Fitting an antibody to a BrnT family toxin

A protein surface that mixes exposed hydrocarbon with charged side chains poses an awkward problem. A binder has to cover the oily parts while compensating any polar groups that it cuts off from water. The site considered here, on a bacterial BrnT family toxin, was such a surface, and the binder was an antibody Fv made of VH and VL domains. All structures and binding outcomes below came from computational prediction, and none was measured.

Target sequence: MKFEWDEEKNKTNQIKYGISFDVAREIFDDPFTLSFLDERFNYLEERWISIGQSKNDKIIVVAHLFYNEKGEEIIRIISARKATQKERKAYEKI

Starting design: VH: QVQLVQSGAEVKKPGASVKVSCKASGYTYTKHIDHWVRQAPGQGLEWMGYISSDGGRTSYHQNFKDRVTMTRDTSISTAYMELSRLRSDDTAVYYCARNSDSLPIRDLIYIWGQGTTVTVSS VL: DIVMSQSPSSLSASVGDRVTITCKSSQSLLLDYVGVFMLAWYQQKPGKSPKLLIYWASKRASGVPDRFSGSGSGTDFTLTISSLQPEDFATYYCQQGYSGRTFGQGTKLEIK

Backbone model:
């Protein structure tokens, strides 16, 4: 599993939402992360929404791509923000 | 592809305890949840609980929470389920199972071990 | 606990038949924000571990043949096998993942 992102998007995301993509990546170490396909639009590539917990116990919503290249799984982070109350409730249903 | 290999069959007397192991082959960077599910002879599947891959978070079904302990040894990629105060109706095949191997979709029980038969008889 | 009720408990069918198995939960399995139903279907053959067929009520797991489909919403869910093959004779379980985990009691599909 590899992670990638646009570094300029990482910087703007931190300004806008206070979350770097290095922190956003941490949710993929959370075994309780809830992931689902984003089917709201007809994207050319599979878009995912993942809701998980960072090391600092924040619940973060990450928009990302997930694909294989040359047998290697890749997560490309697009954006990250704090979860809303509804999103937190969804994550907490265990 | 990850495979879950469980410890061998056990025969126990009522009142004893059993500890079943579940070893994952291969290394993955992805964190996961290991579930335990049992099946009595001729019966359906019964979810017992789960443990997180870091060993720090457990959830036990109410029917087992007083008798079950789930642990991990992360150094050898092995999960354990211990059931105490065994009764004859604990006779079952005990499965370990894991969520998705691609993304951590926590509601999926996807990769299953081969099962461990535990027989409880006098 | 969310109670999961399957119907029928068993059925007999012939190769080529269309088979429908239903599953009812005691409460809605809709994860509101996400918009998916936390419902899965499993196949189990004698002496073997269960195999995931369907997740989120309608999504087919990798490698599962197209003849398997899932549908339903809220509390009522259906697994359909459109044309039975010899290898489809097994026991089928639904499972809720909304709050804890609960399996239905199973539906045994036998060859006629």
């Amino acid at each position: 599993m590899k992670f990638e992102w646009d570094e300029e998007k990482n910087k703007t995301n931190q300004i806008k939402y206070g979350i770097s993509f290095d922190v956003a990546r941490e949710i993929f170490d959370d075994p309780f992360t809830l992931s689902f396909l984003d089917e709201r639009f007809n994207y050319l590539e599979e878009r995912w929404i993942s809701i998980g917990q960072s090391k600092n116990d924040k619940i973060i919503v990450v928009a990302h791509l997930f694909y294989n290249e040359k047998g290697e799984e890749i997560i490309r982070i697009i954006s990250a923000r704090k979860a809303t109350q509804k999103e937190r409730k969804a994550y907490e249903k265990i | 592809q990850v495979q879950l290999v469980q410890s061998g069959a056990e025969v126990k007397k009522p009142g004893a305890s059993v500890k079943v192991s579940c070893k994952a082959s291969g290394y993955t960077y992805t964190k996961h949840i290991d579930h335990w599910v049992r099946q009595a002879p001729g019966q359906g599947l019964e979810w017992m609980g789960y443990i997180s891959s870091d060993g720090g978070r457990t959830s036990y079904h109410q029917n087992f929470k007083d008798r079950v302990t789930m642990t991990r040894d992360t150094s050898i990629s092995t999960a354990y389920m211990e059931l105490s105060r065994l009764r004859s109706d604990d006779t079952a095949v005990y499965y370990c199972a894991r969520n998705s191997d691609s993304l951590p979709i926590r509601d999926l029980i996807y990769i299953w071990g081969q099962g461990t038969t535990v027989t409880v008889s006098s | 606990d969310i109670v999961m009720s399957q119907s029928p408990s068993s059925l007999s069918a012939s190769v080529g038949d269309r088979v429908t198995i239903t599953c009812k939960s005691s409460q809605s399995l809709l994860l509101d924000y996400v918009g998916v139903f936390m419902l899965a279907w499993y196949q189990q053959k004698p002496g073997k571990s269960p195999k995931l067929l369907i997740y989120w009520a309608s999504k087919r797991a990798s490698g599962v043949p197209d003849r398997f489909s899932g549908s339903g919403s809220g509390t009522d869910f259906t697994l359909t096998i459109s044309s039975l093959q010899p290898e489809d004779f097994a026991t089928y379980y639904c499972q809720q993942g909304y709050s804890g985990r609960t399996f239905g009691q199973g539906t045994k599909l036998e060859i006629k």

Residues are numbered sequentially along each chain, not by an antibody scheme. At the start, VH lay against the toxin's Pro31 and Phe32 and reached its strands with CDR-H3, while VL covered toxin Phe36 and the helix bearing Glu87 and Lys93. Each design made one substitution in the current lead, the best design up to that point, and was compared with it.

Design 1. Changing VH leucine 103 to serine made the antibody a far poorer predicted binder than the current lead. From CDR-H3, leucine had rested against toxin Ser35, Trp48 and Phe66. The serine variant could not be placed reliably, so its contacts were unknown, but a small polar group was probably a poor replacement for hydrocarbon beside those aromatic rings.

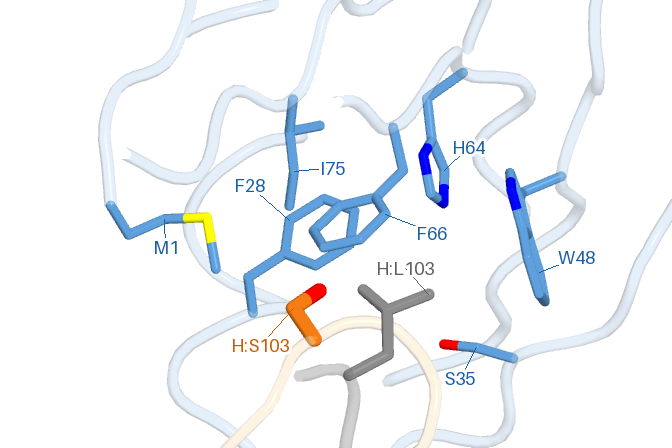
VH leucine 103 (gray) to serine (orange), with toxin residues in blue, including Ser35, Trp48 and Phe66. Throughout, dashed lines are the polar contacts of just the one model drawn; the discussion ignores those that don't recur across predictions.

Design 2. VH serine 52 to asparagine, set against the current lead, gave far weaker predicted binding. This CDR-H2 serine had sat against toxin Phe32, as had VH Ile33 and Tyr50. No dependable arrangement emerged for the variant. One possible reason was that the larger amide did not fit in the cluster around that ring.

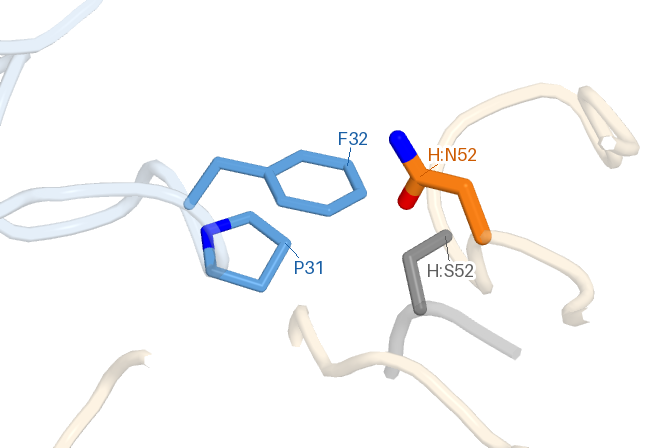
VH serine 52 to asparagine, beside toxin Pro31 and Phe32.

Design 3. There was reason to expect that VH leucine 103 to isoleucine would make binding neither stronger nor weaker. Isoleucine kept the contact with toxin Phe66 and traded Ser35 and Trp48 for Phe28 and Ile75. Together with the serine result, this suggested that hydrophobic bulk mattered more here than exact branching. Leucine stayed.

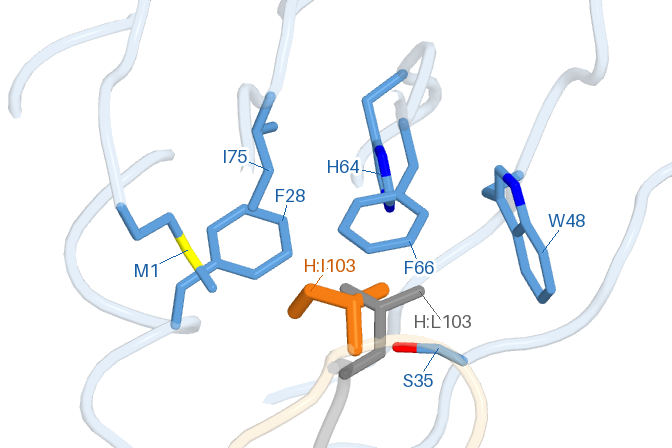
VH leucine 103 to isoleucine, among toxin Phe28, Ser35, Trp48, Phe66 and Ile75.

Design 4. The VL valine 34 to aspartate variant was predicted to keep the affinity of the current lead. Valine, in CDR-L1, had leaned on toxin Phe36, whereas aspartate only grazed Phe36 and Leu37. The salt bridge from VL Lys59 to toxin Glu39 also disappeared. New contacts may have compensated: VH Arg106 met toxin Leu34 and Ile94, and VL Tyr33 met toxin Phe36. The substitution was not kept.

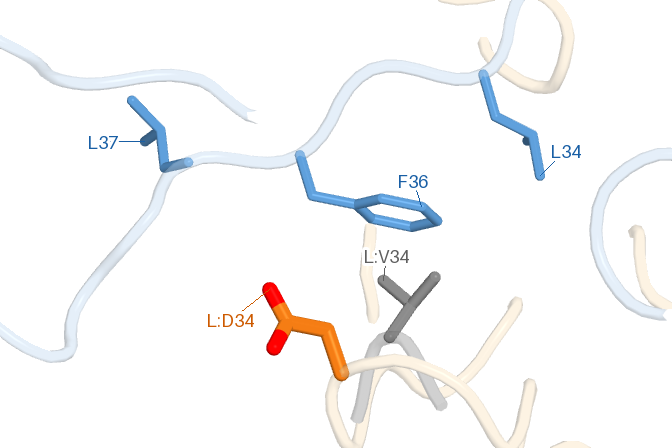
VL valine 34 to aspartate, near toxin Leu34, Phe36 and Leu37.

Design 5. With VL tyrosine 33 changed to threonine, modelled binding remained about the same. The CDR-L1 tyrosine had touched toxin Ile51 and Glu87 and hydrogen-bonded to the latter. Threonine simply lay against Glu87, so the ring and its bond apparently added little net benefit. The current lead kept tyrosine.

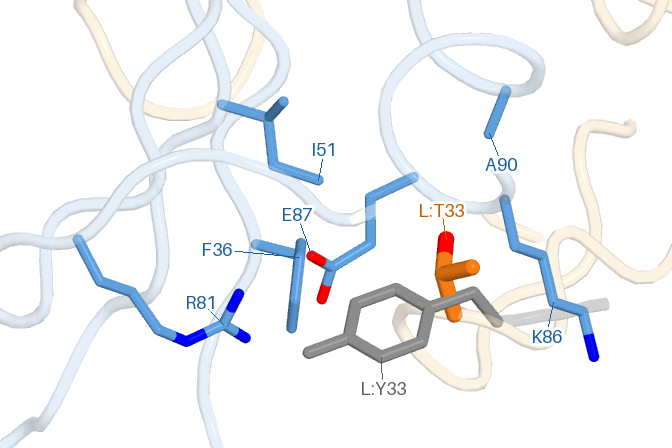
VL tyrosine 33 to threonine, with toxin residues including Ile51 and Glu87.

Design 6. Relative to the current lead, VH arginine 106 to glutamine produced a much poorer predicted binder. This CDR-H3 arginine had made no consistent contact with the toxin, and the variant had no trustworthy bound structure, so contacts did not explain the drop. Arginine may have supported the loop's shape or supplied a useful charge.

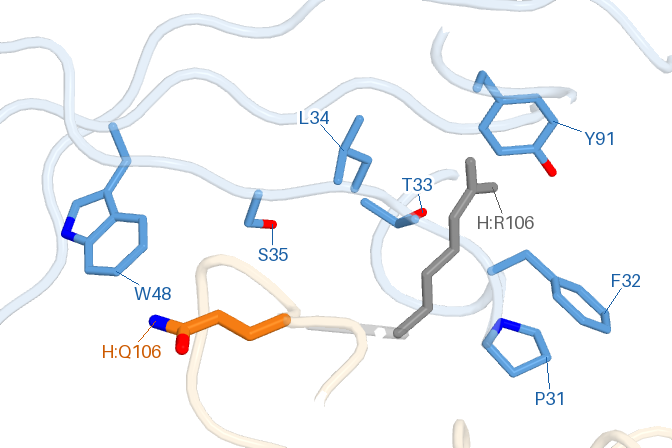
VH arginine 106 to glutamine, with the variant laid onto the earlier design's pose near toxin Pro31, Phe32, Thr33 and Leu34.

Design 7. VH tyrosine 29 to glutamate came out equivalent to the current lead in computed binding. The CDR-H1 tyrosine had only brushed toxin Asp29, and glutamate found no lasting partner, although VH Asp54 gained a contact with toxin Pro31. The position seemed peripheral, and the substitution was not carried forward.

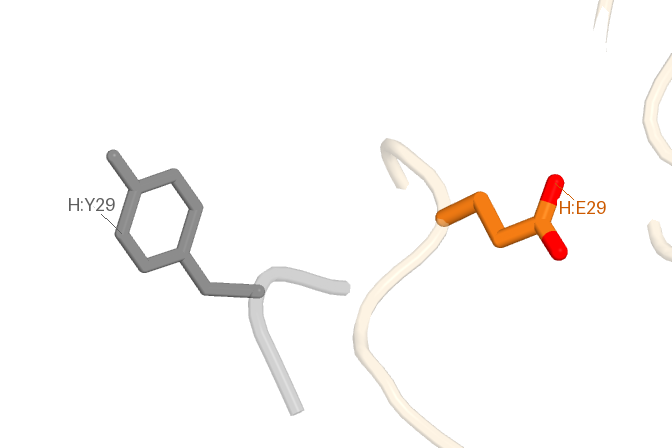
VH tyrosine 29 to glutamate, with the old binder laid onto the new pose and no toxin residue close enough to draw.

Design 8. VL methionine 38 to serine was expected to leave binding neither stronger nor weaker. Neither side chain steadily engaged the toxin from this CDR-L1 position. Elsewhere, VH Tyr29 reached toxin Met1 and VH Arg106 reached toxin Leu34, while VL Leu31 left toxin Ala90. These shifts apparently balanced out, and methionine stayed.

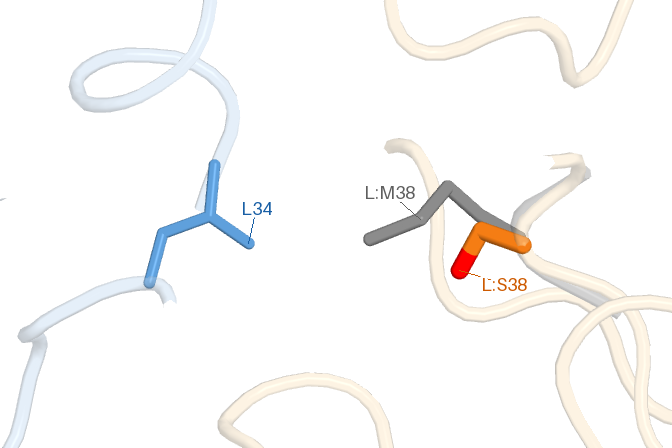
VL methionine 38 to serine, near toxin Leu34.

Design 9. The VL valine 34 to tyrosine variant was predicted to gain affinity, and became the current lead. Where valine had reached only toxin Phe36, tyrosine also met Arg40, Ile49, Ile51 and Glu87, hydrogen-bonding to the glutamate. A ring with a polar tip plausibly suited this hydrophobic patch with charged borders. Nearby, VL Tyr33 gave up toxin Ile51, and VL Trp56 gained toxin Leu37.

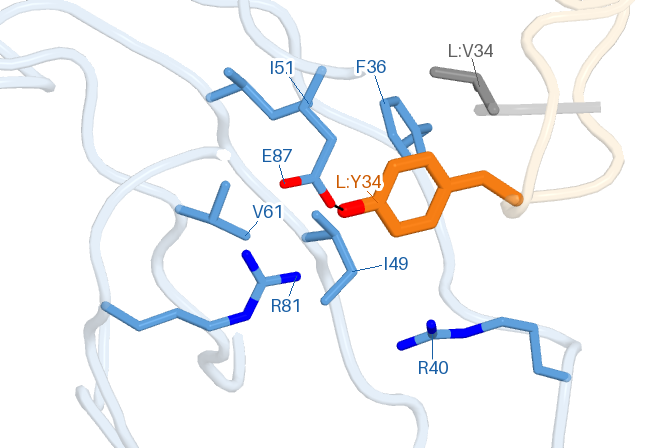
VL valine 34 to tyrosine, among toxin Phe36, Arg40, Ile49, Ile51 and Glu87.

Design 10. With VH aspartate 107 changed to asparagine, predicted binding improved, and the substitution was kept. Both versions of this CDR-H3 residue lay against toxin Leu34, and the only contact change was that VL Trp56 lost toxin Leu37. Contacts therefore did not account for the gain. A neutral amide may have been less costly to shield from water than a carboxylate.

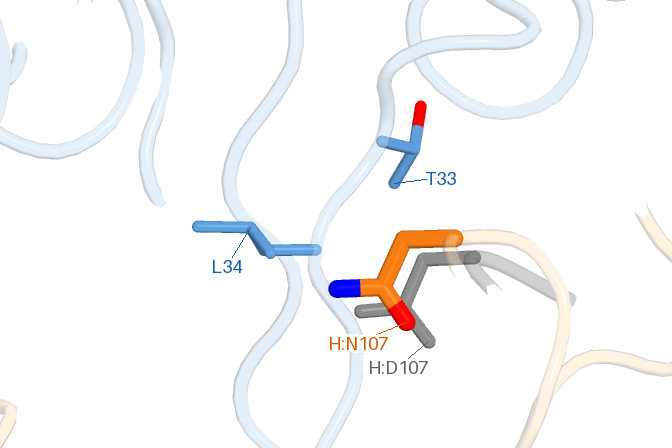
VH aspartate 107 to asparagine, beside toxin Thr33 and Leu34.

Design 11. Changing VL tyrosine 34 to histidine made a better predicted binder than the current lead, which it replaced. Histidine let go of toxin Arg40 and Ile49 but retained Phe36, Ile51 and the hydrogen bond to Glu87. VH Arg106 now hydrogen-bonded to the backbone of toxin Asp30, and VL Met38 and Trp56 settled against toxin Leu34. The smaller ring may have preserved the useful chemistry while letting the rest of the antibody sit closer.

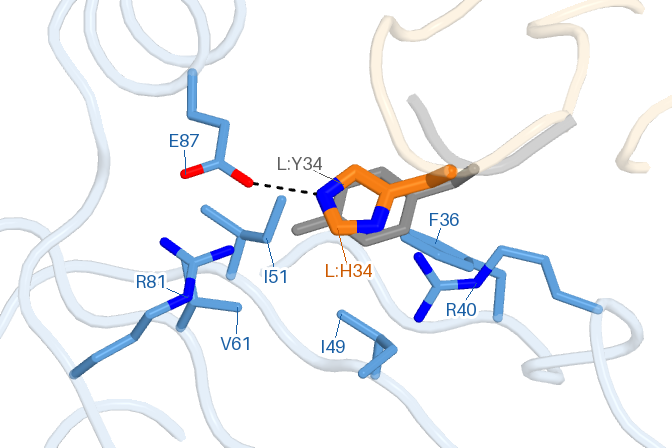
VL tyrosine 34 to histidine, among toxin Phe36, Arg40, Ile49, Ile51 and Glu87.

Design 12. VL glycine 97 to tyrosine, compared with the current lead, gave stronger computed binding and was carried forward. Both residues barely reached toxin Ile94 from CDR-L3. The new contacts belonged to VH Asn107, which pressed against toxin Phe32 and hydrogen-bonded to the backbone of Phe32 and Thr33. The benefit therefore looked indirect, perhaps arising because the added bulk helped position CDR-H3.

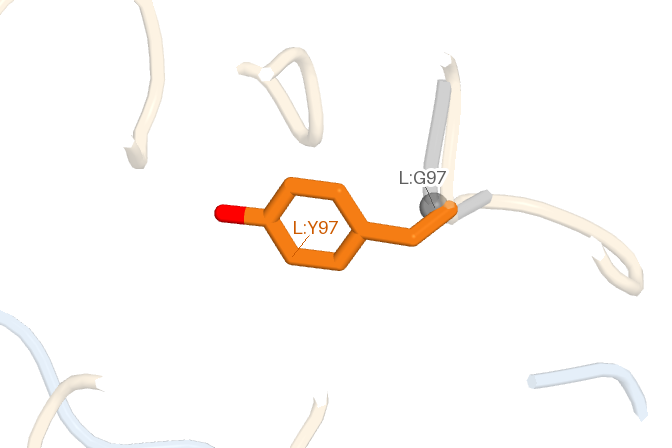
VL glycine 97 to tyrosine, with no toxin residue close enough to draw.

Design 13. There was reason to expect about the same binding after VL serine 99 was changed to aspartate. Either CDR-L3 side chain rested on toxin Lys93. No salt bridge appeared despite the opposite charges, possibly because both groups remained well served by water. Serine stayed.

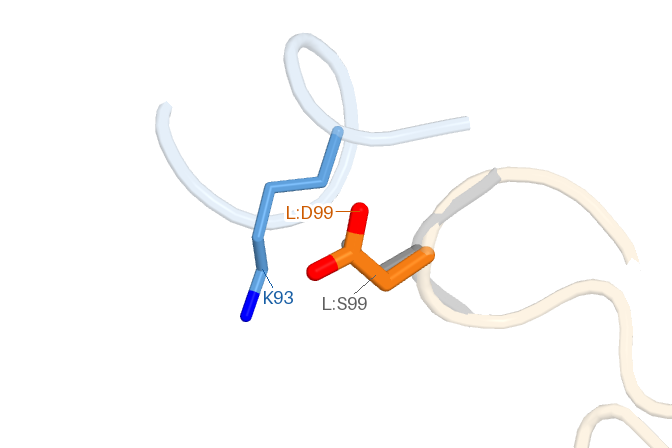
VL serine 99 to aspartate, beside toxin Lys93.

Design 14. The VL valine 36 to isoleucine variant was predicted to lose affinity and was set aside. Both CDR-L1 side chains touched toxin Phe36, but with isoleucine, VL Trp56 lost its contact with toxin Leu34 and its hydrogen bond to the backbone of toxin Ser35. The extra carbon may have nudged the tryptophan out of place on that strand.

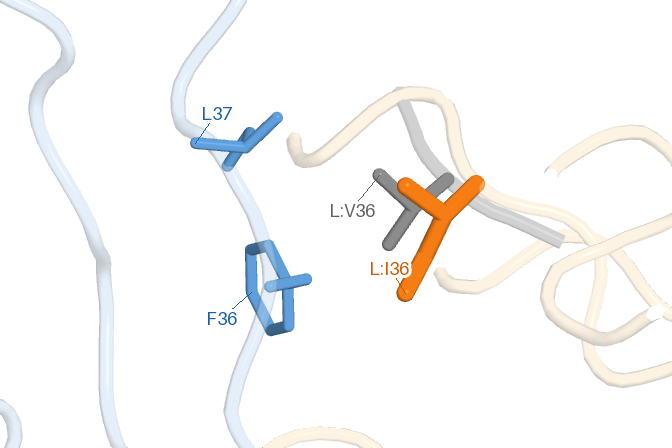
VL valine 36 to isoleucine, beside toxin Phe36 and Leu37.

Design 15. With VL valine 36 changed to lysine, modelled binding deteriorated relative to the current lead. Lysine kept the contact with toxin Phe36 and formed a salt bridge to Glu39, while VL His34 gained toxin Ile49 and VL Trp56 gained toxin Trp48. However, VL His34 lost its hydrogen bond to toxin Glu87, VL Met38 left toxin Leu34, and VH Asn107 no longer packed against toxin Phe32. As with isoleucine, a larger side chain seemed to cost more elsewhere than it returned.

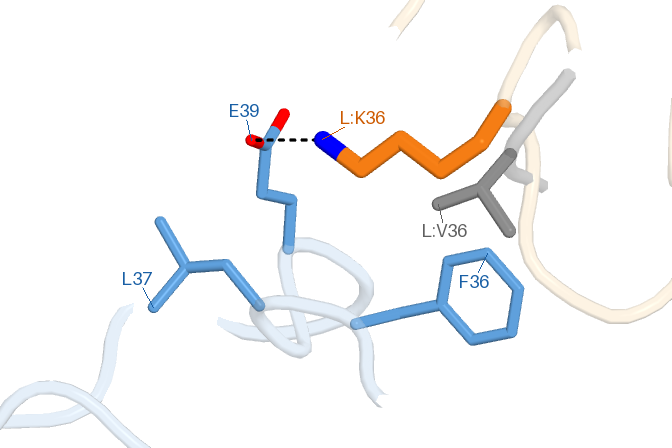
VL valine 36 to lysine, near toxin Phe36, Leu37 and Glu39.

The best overall was design 12, which was predicted to bind far better than the start. It differed from the start by VH aspartate 107 to asparagine, VL valine 34 to histidine (by way of tyrosine) and VL glycine 97 to tyrosine.

Final design: VH: QVQLVQSGAEVKKPGASVKVSCKASGYTYTKHIDHWVRQAPGQGLEWMGYISSDGGRTSYHQNFKDRVTMTRDTSISTAYMELSRLRSDDTAVYYCARNSDSLPIRNLIYIWGQGTTVTVSS VL: DIVMSQSPSSLSASVGDRVTITCKSSQSLLLDYHGVFMLAWYQQKPGKSPKLLIYWASKRASGVPDRFSGSGSGTDFTLTISSLQPEDFATYYCQQYYSGRTFGQGTKLEIK

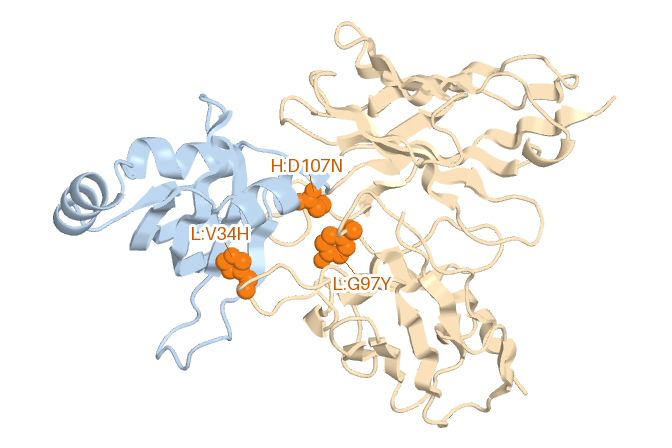
The whole final complex, with the toxin in pale blue, the antibody in pale orange and the side chains that differ from the start as orange spheres.

Taken together, the predictions favored a binder that followed the toxin from Pro31 to Phe36, covering its hydrophobic side chains and hydrogen-bonding to its backbone. In VH, this meant a small serine at 52 beside Ile33 and Tyr50, leucine or isoleucine at 103 against toxin Phe66, arginine at 106 and neutral asparagine at 107. In VL, it meant a polar ring at 34, preferably histidine, that reached both toxin Phe36 and Glu87. It also meant a compact valine at VL 36, with VL Trp56 lying along the toxin strand, and tyrosine at VL 97, apparently as indirect support.

The predictions argued against serine at VH 103, asparagine at VH 52, glutamine at VH 106 and larger side chains at VL 36. They also offered no reward for the added charges that were tried, even one that formed a salt bridge. They favored side chains that fitted their own patch of toxin while leaving the rest of the interface well seated.